Reading antibody mutations against a DUF4160 protein

A tyrosine stands at the end of a strand, just where the chain turns through a short loop into a helix. It is the landmark of this site on our target, a bacterial DUF4160 domain-containing protein. Every structure here is modelled, and computation alone decides whether a mutation strengthens binding, weakens it or leaves it be.

Target: MPTVLRVGRFRFYFFSNERQEPPHIHVKAAEDQAKFWLDPLVLAANYGFAARELNEIEQIIVEHQTELLEAWHDYFSQT

Starting antibody Fv: VH: QVQLVQSGAEVKKPGSSVKVSCKASGYTFTDGLISWVRQAPGQGLEYLGYINPDEGATNYNEKFKGRVTITADKSTSTAYMELSSLRSEDTAVYYCARVPYYRLPPDNEYVWGQGTMVTVSS VL: DVVMTQSPLSLPVTLGQPASISCRSSQSLLHGGSNQGLNWFQQRPGQSPRRLIYKASNRASGVPDRFSGSGSGTDFTLKISRVEAEDVGVYYCMQDYSKPYTFGQGTKLEIK

Predicted starting complex, target first:
């Protein structure tokens, strides 16, 4: 699970086995996890983040969306 | 049907501990958080914390940190809440609840156990 | 901690009439995003609570459409368009915006 981006307490990463899914990003902080679709940006799953944390994560993804999409396509284009 | 069945009522002395069980059925146990909430007699609801049963990760209300421990056993689909150093103010009905993960399509089964009365008296 | 304040605390209602319950938070439950961390729960006499509303305005599965939630930021409302006998109980708002999560003190709905 390569880390794609780290901003403060949030670690953003891909699972290697999710090539067939639309572009998305996983995020982890301490005990909590979430999944967001990247295009368009939509919360896909939340495993414990409070709403404030989800809003912070949304802002980070918006700021880095092009970078994250490029990282997604680069990671899965190698196969 | 999602169902949470809790252990029976308990009477405890001050300074002791109580451990309440919450057995889940009708869904995959790791698909949702288990949270714990209490309700003192004639009063409102108070949040204790939760466990993510897949990883065992916990989050506690700091008011109870150091006295509350939440655990889960995947092999029996059972969550536990232990409260130590009991005081008379801890007399309450203790509830577990399954908090569904947000996902698409939505899983909206937020289900509470039947509650466990814990009485702390000398 | 975020303090949740409900009004009224006691709400006698005639069958078939509307009811409205207010919830106010000590800080905004919406900042910089699409997630608003406000829930409504119902606790019928002798029963455990059940969730009615999440994200301020979304009805939970199996909840009748006579229940609706509205509001944003710090001020929220639960409405029952036509009160039925089965609606008797205590209603709680809860914020899941900031940990630790906190509840309002409850509103007891009674048929008069």
């Amino acid at each position: 699970m390569p880390t794609v981006l780290r901003v403060g307490r949030f670690r953003f990463y891909f699972f290697s086995n999710e090539r067939q899914e639309p572009p998305h990003i996983h995020v982890k902080a301490a005990e909590d996890q979430a999944k967001f679709w990247l295009d368009p940006l939509v919360l896909a799953a939340n495993y414990g983040f409070a709403a404030r944390e989800l809003n912070e994560i949304e802002q980070i993804i918006v700021e880095h969306q092009t970078e994250l999409l490029e990282a997604w396509h680069d990671y899965f284009s190698q196969t | 049907q999602v169902q949470l069945v809790q252990s029976g009522a308990e009477v405890k002395k001050p300074g002791s501990s109580v451990k309440v069980s919450c057995k889940a059925s009708g869904y995959t146990f790791t698909d949702g958080l288990i949270s714990w909430v209490r309700q003192a007699p004639g009063q409102g609801l108070e949040y204790l914390g939760y466990i993510n049963p897949d990883e065992g990760a916990t989050n506690y209300n700091e008011k109870f940190k150091g006295r509350v421990t939440i655990t889960a056993d995947k092999s029996t689909s059972t969550a536990y809440m232990e409260l130590s150093s009991l005081r008379s103010e801890d007399t309450a009905v203790y509830y577990c609840a399954r908090v569904p993960y947000y996902r698409l399509p939505p899983d909206n089964e937020y289900v509470w156990g039947q509650g466990t009365m814990v009485t702390v008296s000398s | 901690d975020v303090v949740m304040t409900q009004s009224p605390l006691s709400l006698p209602v005639t069958l078939g009439q509307p009811a409205s319950i207010s919830c106010r938070s000590s800080q905004s439950l919406l900042h910089g995003g699409s997630n608003q961390g406000l829930n409504w729960f119902q606790q019928r006499p002798g029963q455990s609570p059940r969730r009615l509303i999440y994200k301020a305005s979304n009805r939970a599965s199996g909840v009748p459409d006579r229940f609706s939630g509205s509001g944003s930021g710090t001020d929220f409302t639960l409405k029952i368009s036509r009160v039925e006998a089965e609606d008797v109980g205590v209603y709680y708002c809860m914020q899941d915006y900031s940990k630790p999560y906190t509840f309002g003190q409850g509103t007891k709905l009674e048929i008069k």

Each mutant is built on and compared with the template, the best design so far. Antibody residues are marked heavy or light and numbered sequentially along each chain.

Problem: Light S98, in CDR-L3, grazes target A50 and R52. What does light S98D do?

Solution: Predicted affinity is about the same, and the template stays. The aspartate forms a salt bridge with target R52, but the attraction may only repay the cost of pulling water away from two charges.

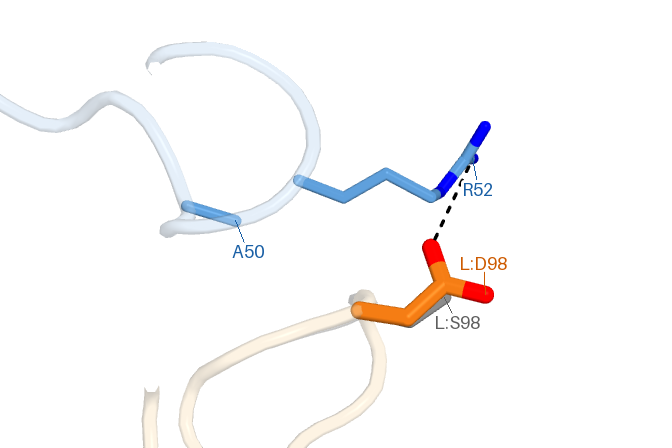
Light S98D beside target A50 and R52, with the old side chain gray, the new one orange and target residues blue. Dashes in these pictures mark polar contacts in a single prediction; only those that persist from model to model count as bonds in the text.

Problem: Heavy L33 brushes target G48, while heavy Y50 hydrogen bonds to target D32 and the G48 backbone. Light G32 makes a backbone hydrogen bond to target Q59, and light Y97 rests against target A51 and R52, pairing backbones with R52. How does heavy L33E + heavy Y50W + light G32A + light Y97A fare?

Solution: Predicted affinity decreases sharply, and no reliable pose emerges. Losing heavy Y50's hydroxyl or light Y97's ring could be responsible, but the four mutations cannot be separated.

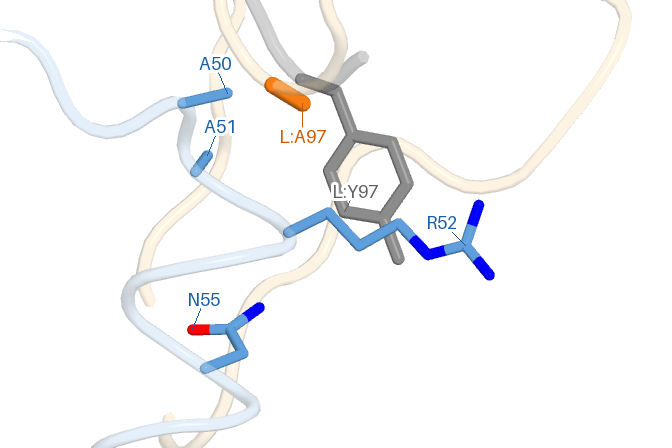
Light Y97A, laid onto the template's pose, near target A50, A51, R52 and N55.

Problem: Light N35, in CDR-L1, lies against A51 and L54 on the target helix and hydrogen bonds to N55 and E58. What happens with light N35R?

Solution: Predicted affinity is far lower, with no trustworthy pose. Arginine could in principle pair with target E58, but it is probably too long for a spot where a compact amide fits.

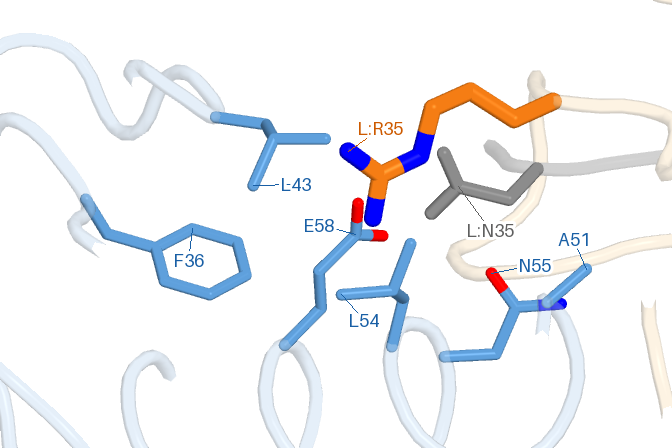
Light N35R, laid onto the template's pose, among target A51, L54, N55 and E58.

Problem: Heavy N52 skims target E31 and Y47, and heavy N59 hydrogen bonds to E31. Heavy Y102 leans on target L43 and pairs backbones with N46, while light Q36 just reaches target A51. What comes of heavy N52V + heavy N59R + heavy Y102E + light Q36Y?

Solution: Predicted affinity decreases, and the new contacts are uncertain. A charged glutamate beside hydrophobic target L43 is one plausible cost, though any of the four could contribute.

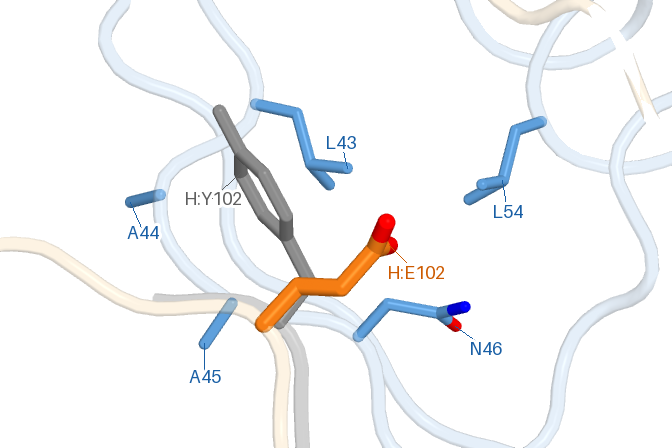
Heavy Y102E near target L43, A44, A45 and N46.

Problem: Heavy N59 contacts target E31, heavy Y102 meets target L43 and N46, and heavy L104 grazes target V42 through A44. Light Y97 covers target A51 and R52. What about heavy N59D + heavy Y102T + heavy L104P + light Y97H?

Solution: This mutant has much lower predicted affinity and cannot be placed reliably. Aspartate may repel target E31, proline may distort CDR-H3, and both tyrosines give way to smaller residues. No single cause is isolated.

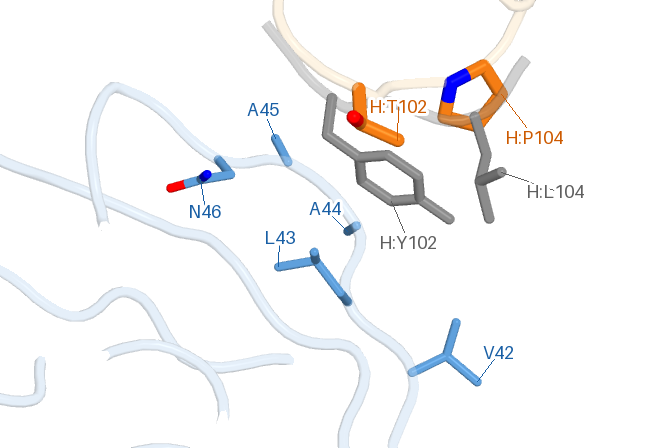
Heavy Y102T + heavy L104P, laid onto the template's pose, along target V42 through N46.

Problem: Light N35 has both nonpolar neighbours, target A51 and L54, and polar partners, target N55 and E58. How does light N35L do?

Solution: Predicted affinity is lower, and the pose is in doubt. Leucine is close to asparagine in size, but its side chain cannot hydrogen bond. Together with the arginine mutant, this suggests that the position, in this template, suits something both compact and polar.

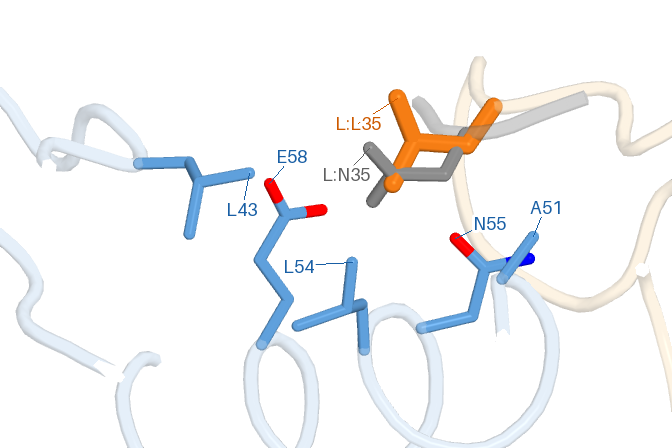
Light N35L among target A51, L54, N55 and E58.

Problem: Heavy A57 sits against target E31, which heavy T58 only brushes. Heavy Y102 contacts target L43 and N46, and light L30 grazes target N55. Where does heavy A57T + heavy T58N + heavy Y102L + light L30F land?

Solution: Predicted affinity decreases, with no dependable pose to inspect. Threonine might crowd target E31, or leucine might fit the strand less well than tyrosine, but these remain guesses.

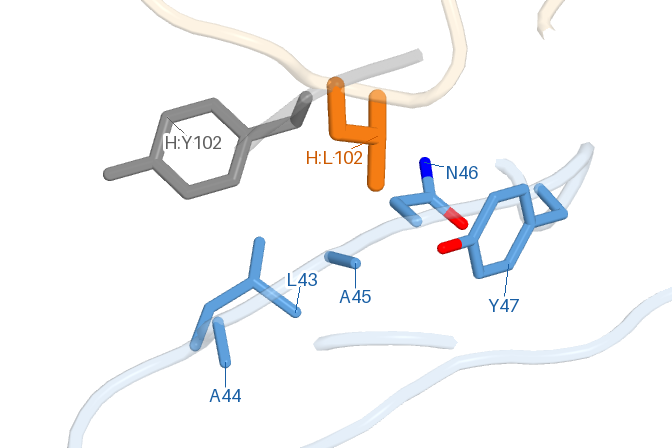
Heavy Y102L, laid onto the template's pose, along target L43 through Y47.

Problem: Heavy R103, in CDR-H3, makes only glancing contact with target A44, A45 and Y47. What is the effect of heavy R103Y?

Solution: Predicted affinity increases greatly, and this mutant becomes the template. The tyrosine merely brushes target L43, and light K99 loses its salt bridge to target E53, so the contacts do not explain the gain. Perhaps a neutral ring suits this largely nonpolar strand better than a positive charge.

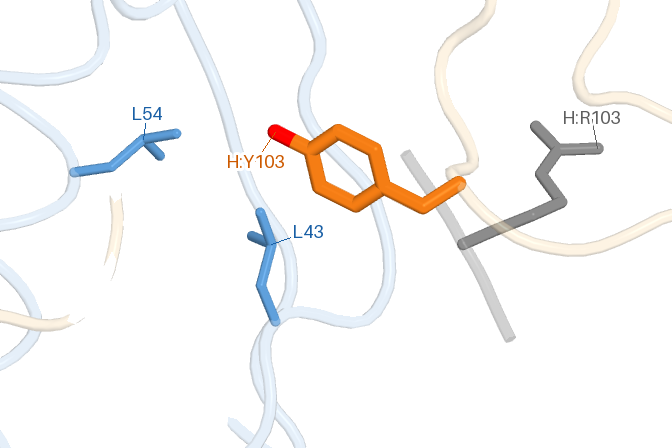
Heavy R103Y near target L43 and L54, with the old binder laid onto the new pose.

Problem: In the new template, heavy L33 of CDR-H1 rests against target Y47, the landmark tyrosine. What does heavy L33V change?

Solution: Predicted affinity is lower. Valine still meets target Y47 and light K99 regains its bridge to target E53, but heavy Y101 no longer packs against target N46. The shorter side chain may subtly alter how the heavy chain sits on the strand.

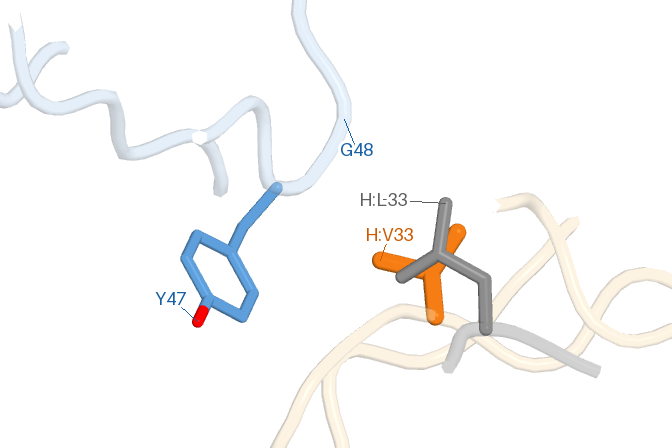
Heavy L33V beside target Y47 and G48.

Problem: Light G37, in CDR-L1, just reaches target A51 at the start of the helix. How does light G37N fare?

Solution: There is a large decrease in predicted affinity, and no reliable pose. Asparagine may need more room than this spot offers, or disturb a loop shape that glycine adopts easily.

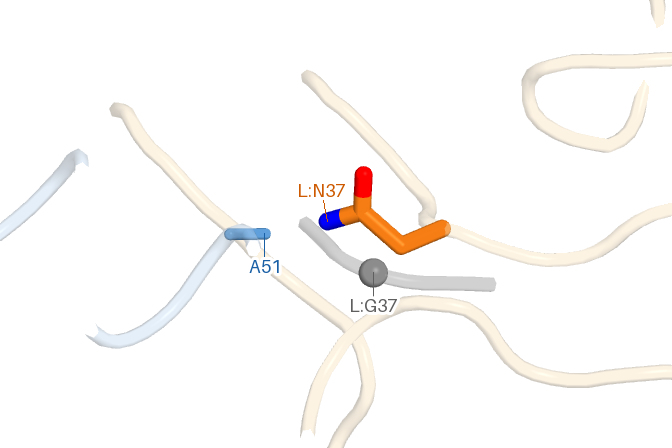
Light G37N beside target A51.

Problem: Heavy N108, in CDR-H3, has no lasting contact with the target. What follows from heavy N108E?

Solution: Predicted affinity is essentially unchanged, so the template keeps its asparagine. Glutamate finds no steady partner either, which probably explains why its charge matters little.

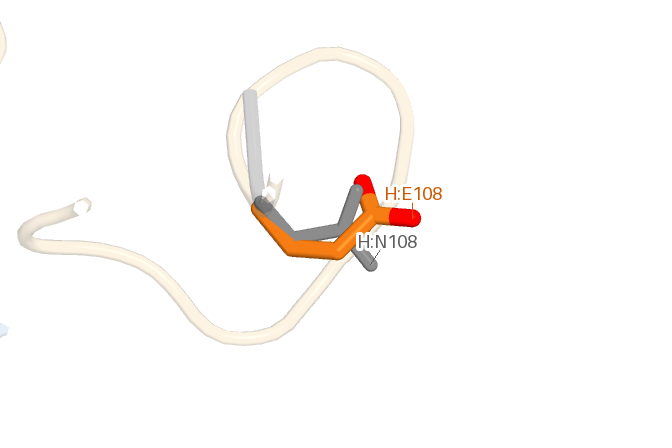
Heavy N108E, with no target residue close enough to draw.

Problem: Heavy N59, in CDR-H2, lies against target E31 and hydrogen bonds to it. What does heavy N59D do on its own?

Solution: Predicted affinity is far lower. The aspartate holds no steady contact, and the pose shifts. The likely reason is that a hydrogen bond donor has become a negative charge facing another negative charge. This may also have hurt the earlier mutant that included it.

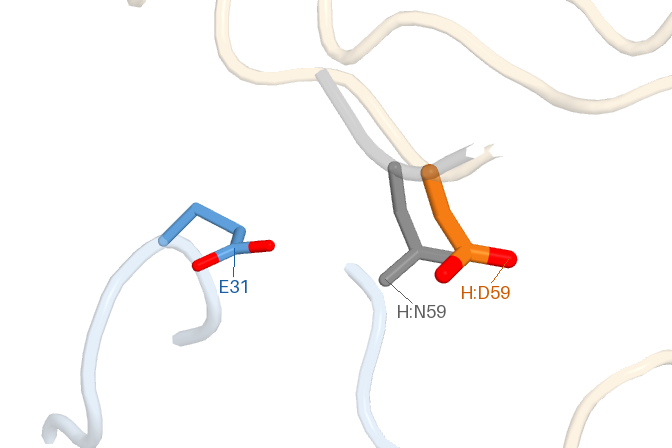
Heavy N59D beside target E31.

Problem: Heavy Y50, also in CDR-H2, hydrogen bonds to target D32 and the backbone of G48. What happens with heavy Y50T?

Solution: Predicted affinity decreases steeply, leaving the pose uncertain. Threonine has a hydroxyl but probably cannot reach those partners. The tryptophan tried earlier in combination has length but no hydroxyl, consistent with a need for both.

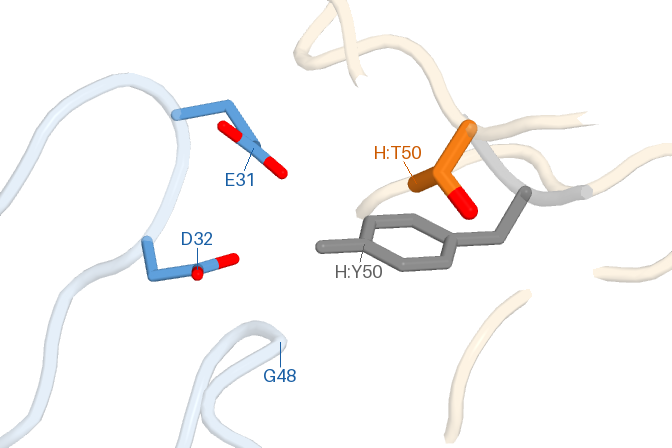
Heavy Y50T near target E31, D32 and G48.

Problem: Heavy Y101, in CDR-H3, pairs backbones with target N46 and lies against N46 and Y47. How does heavy Y101V do?

Solution: Predicted affinity is higher, and the mutation joins heavy R103Y in the template. Valine keeps the same contacts, while heavy Y102 gains a hydrogen bond to target Y47. Valine favors an extended backbone, which may suit pairing with a strand, and its smaller size may let its neighbour settle.

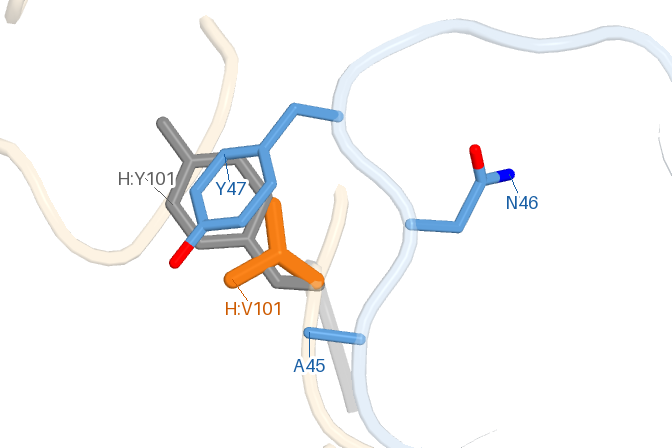
Heavy Y101V beside target A45, N46 and Y47.

Problem: Light H31 and G32 make backbone hydrogen bonds to target N55 and Q59, respectively. Light G37 grazes target A51, and light S98 grazes target A50. What comes of light H31F + light G32L + light G37A + light S98D?

Solution: Predicted affinity increases, and all four are carried forward. Light F31 lies against target A51 and L54, while light L32 meets target L43, L54 and E58 and makes a backbone hydrogen bond to N55. Light A37 still only grazes target A51, and light D98 forms a salt bridge with target R52. Light L30 and Y97 gain backbone hydrogen bonds to target N55 and A51, respectively, as light S34 loses its bonds to target N55 and E58. New hydrophobic packing plausibly outweighs that loss, since light S98D alone was neutral earlier, but no one mutation can take the credit.

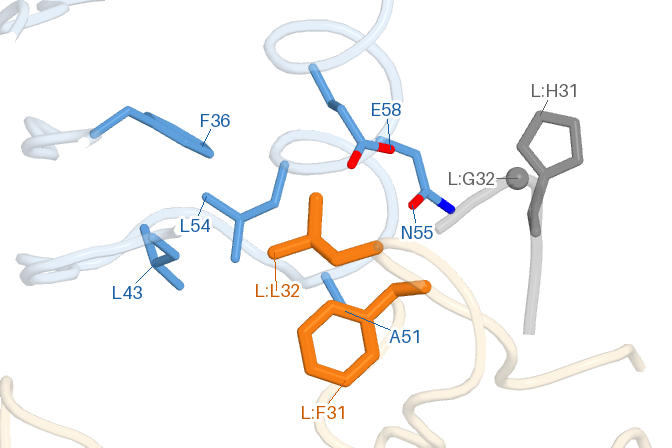
Light H31F + light G32L near target L43, A51, L54, N55 and E58, with the old binder laid onto the new pose.

The best design overall is heavy Y101V + heavy R103Y + light H31F + light G32L + light G37A + light S98D. Its interface is confidently modelled, and its predicted affinity is far higher than the start's.

Its sequence: VH: QVQLVQSGAEVKKPGSSVKVSCKASGYTFTDGLISWVRQAPGQGLEYLGYINPDEGATNYNEKFKGRVTITADKSTSTAYMELSSLRSEDTAVYYCARVPVYYLPPDNEYVWGQGTMVTVSS VL: DVVMTQSPLSLPVTLGQPASISCRSSQSLLFLGSNQALNWFQQRPGQSPRRLIYKASNRASGVPDRFSGSGSGTDFTLKISRVEAEDVGVYYCMQDYDKPYTFGQGTKLEIK

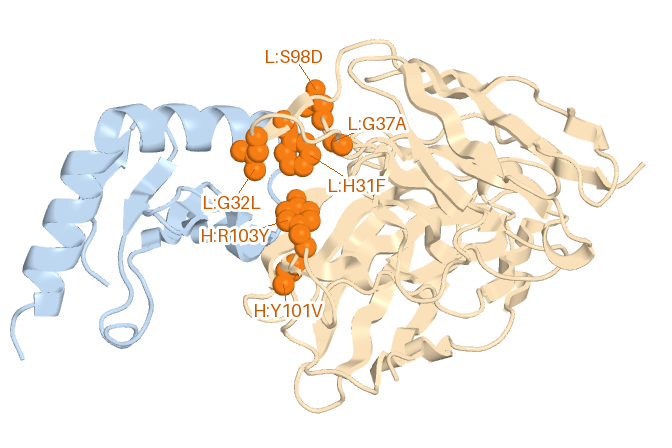
The whole final complex, with the target pale blue, the binder pale orange and side chains that differ from the start as orange spheres.

Along the target strand from L43 to Y47, the predictions favor uncharged packing: leucine at heavy 33, valine at heavy 101 and tyrosines at heavy 102 and 103. Around target L54, they favor large hydrophobic residues at light 31 and 32, at least in combination, while light D96 and Y97 hold the start of the helix through backbone hydrogen bonds.

At the acidic patch of target E31 and D32, they favor hydrogen bond donors with the reach of heavy Y50 and N59. Light K99 supplies a positive charge to target E31, D32 and E53, and heavy E55 pairs with target K28, though neither was varied.

The predictions argue against an acid at heavy 59, arginine at heavy 103 and shorter side chains at heavy 33 or 50. Light 37 looks best kept small, and neither arginine nor leucine is favored over asparagine at light 35. An added salt bridge, by itself, need not raise predicted affinity.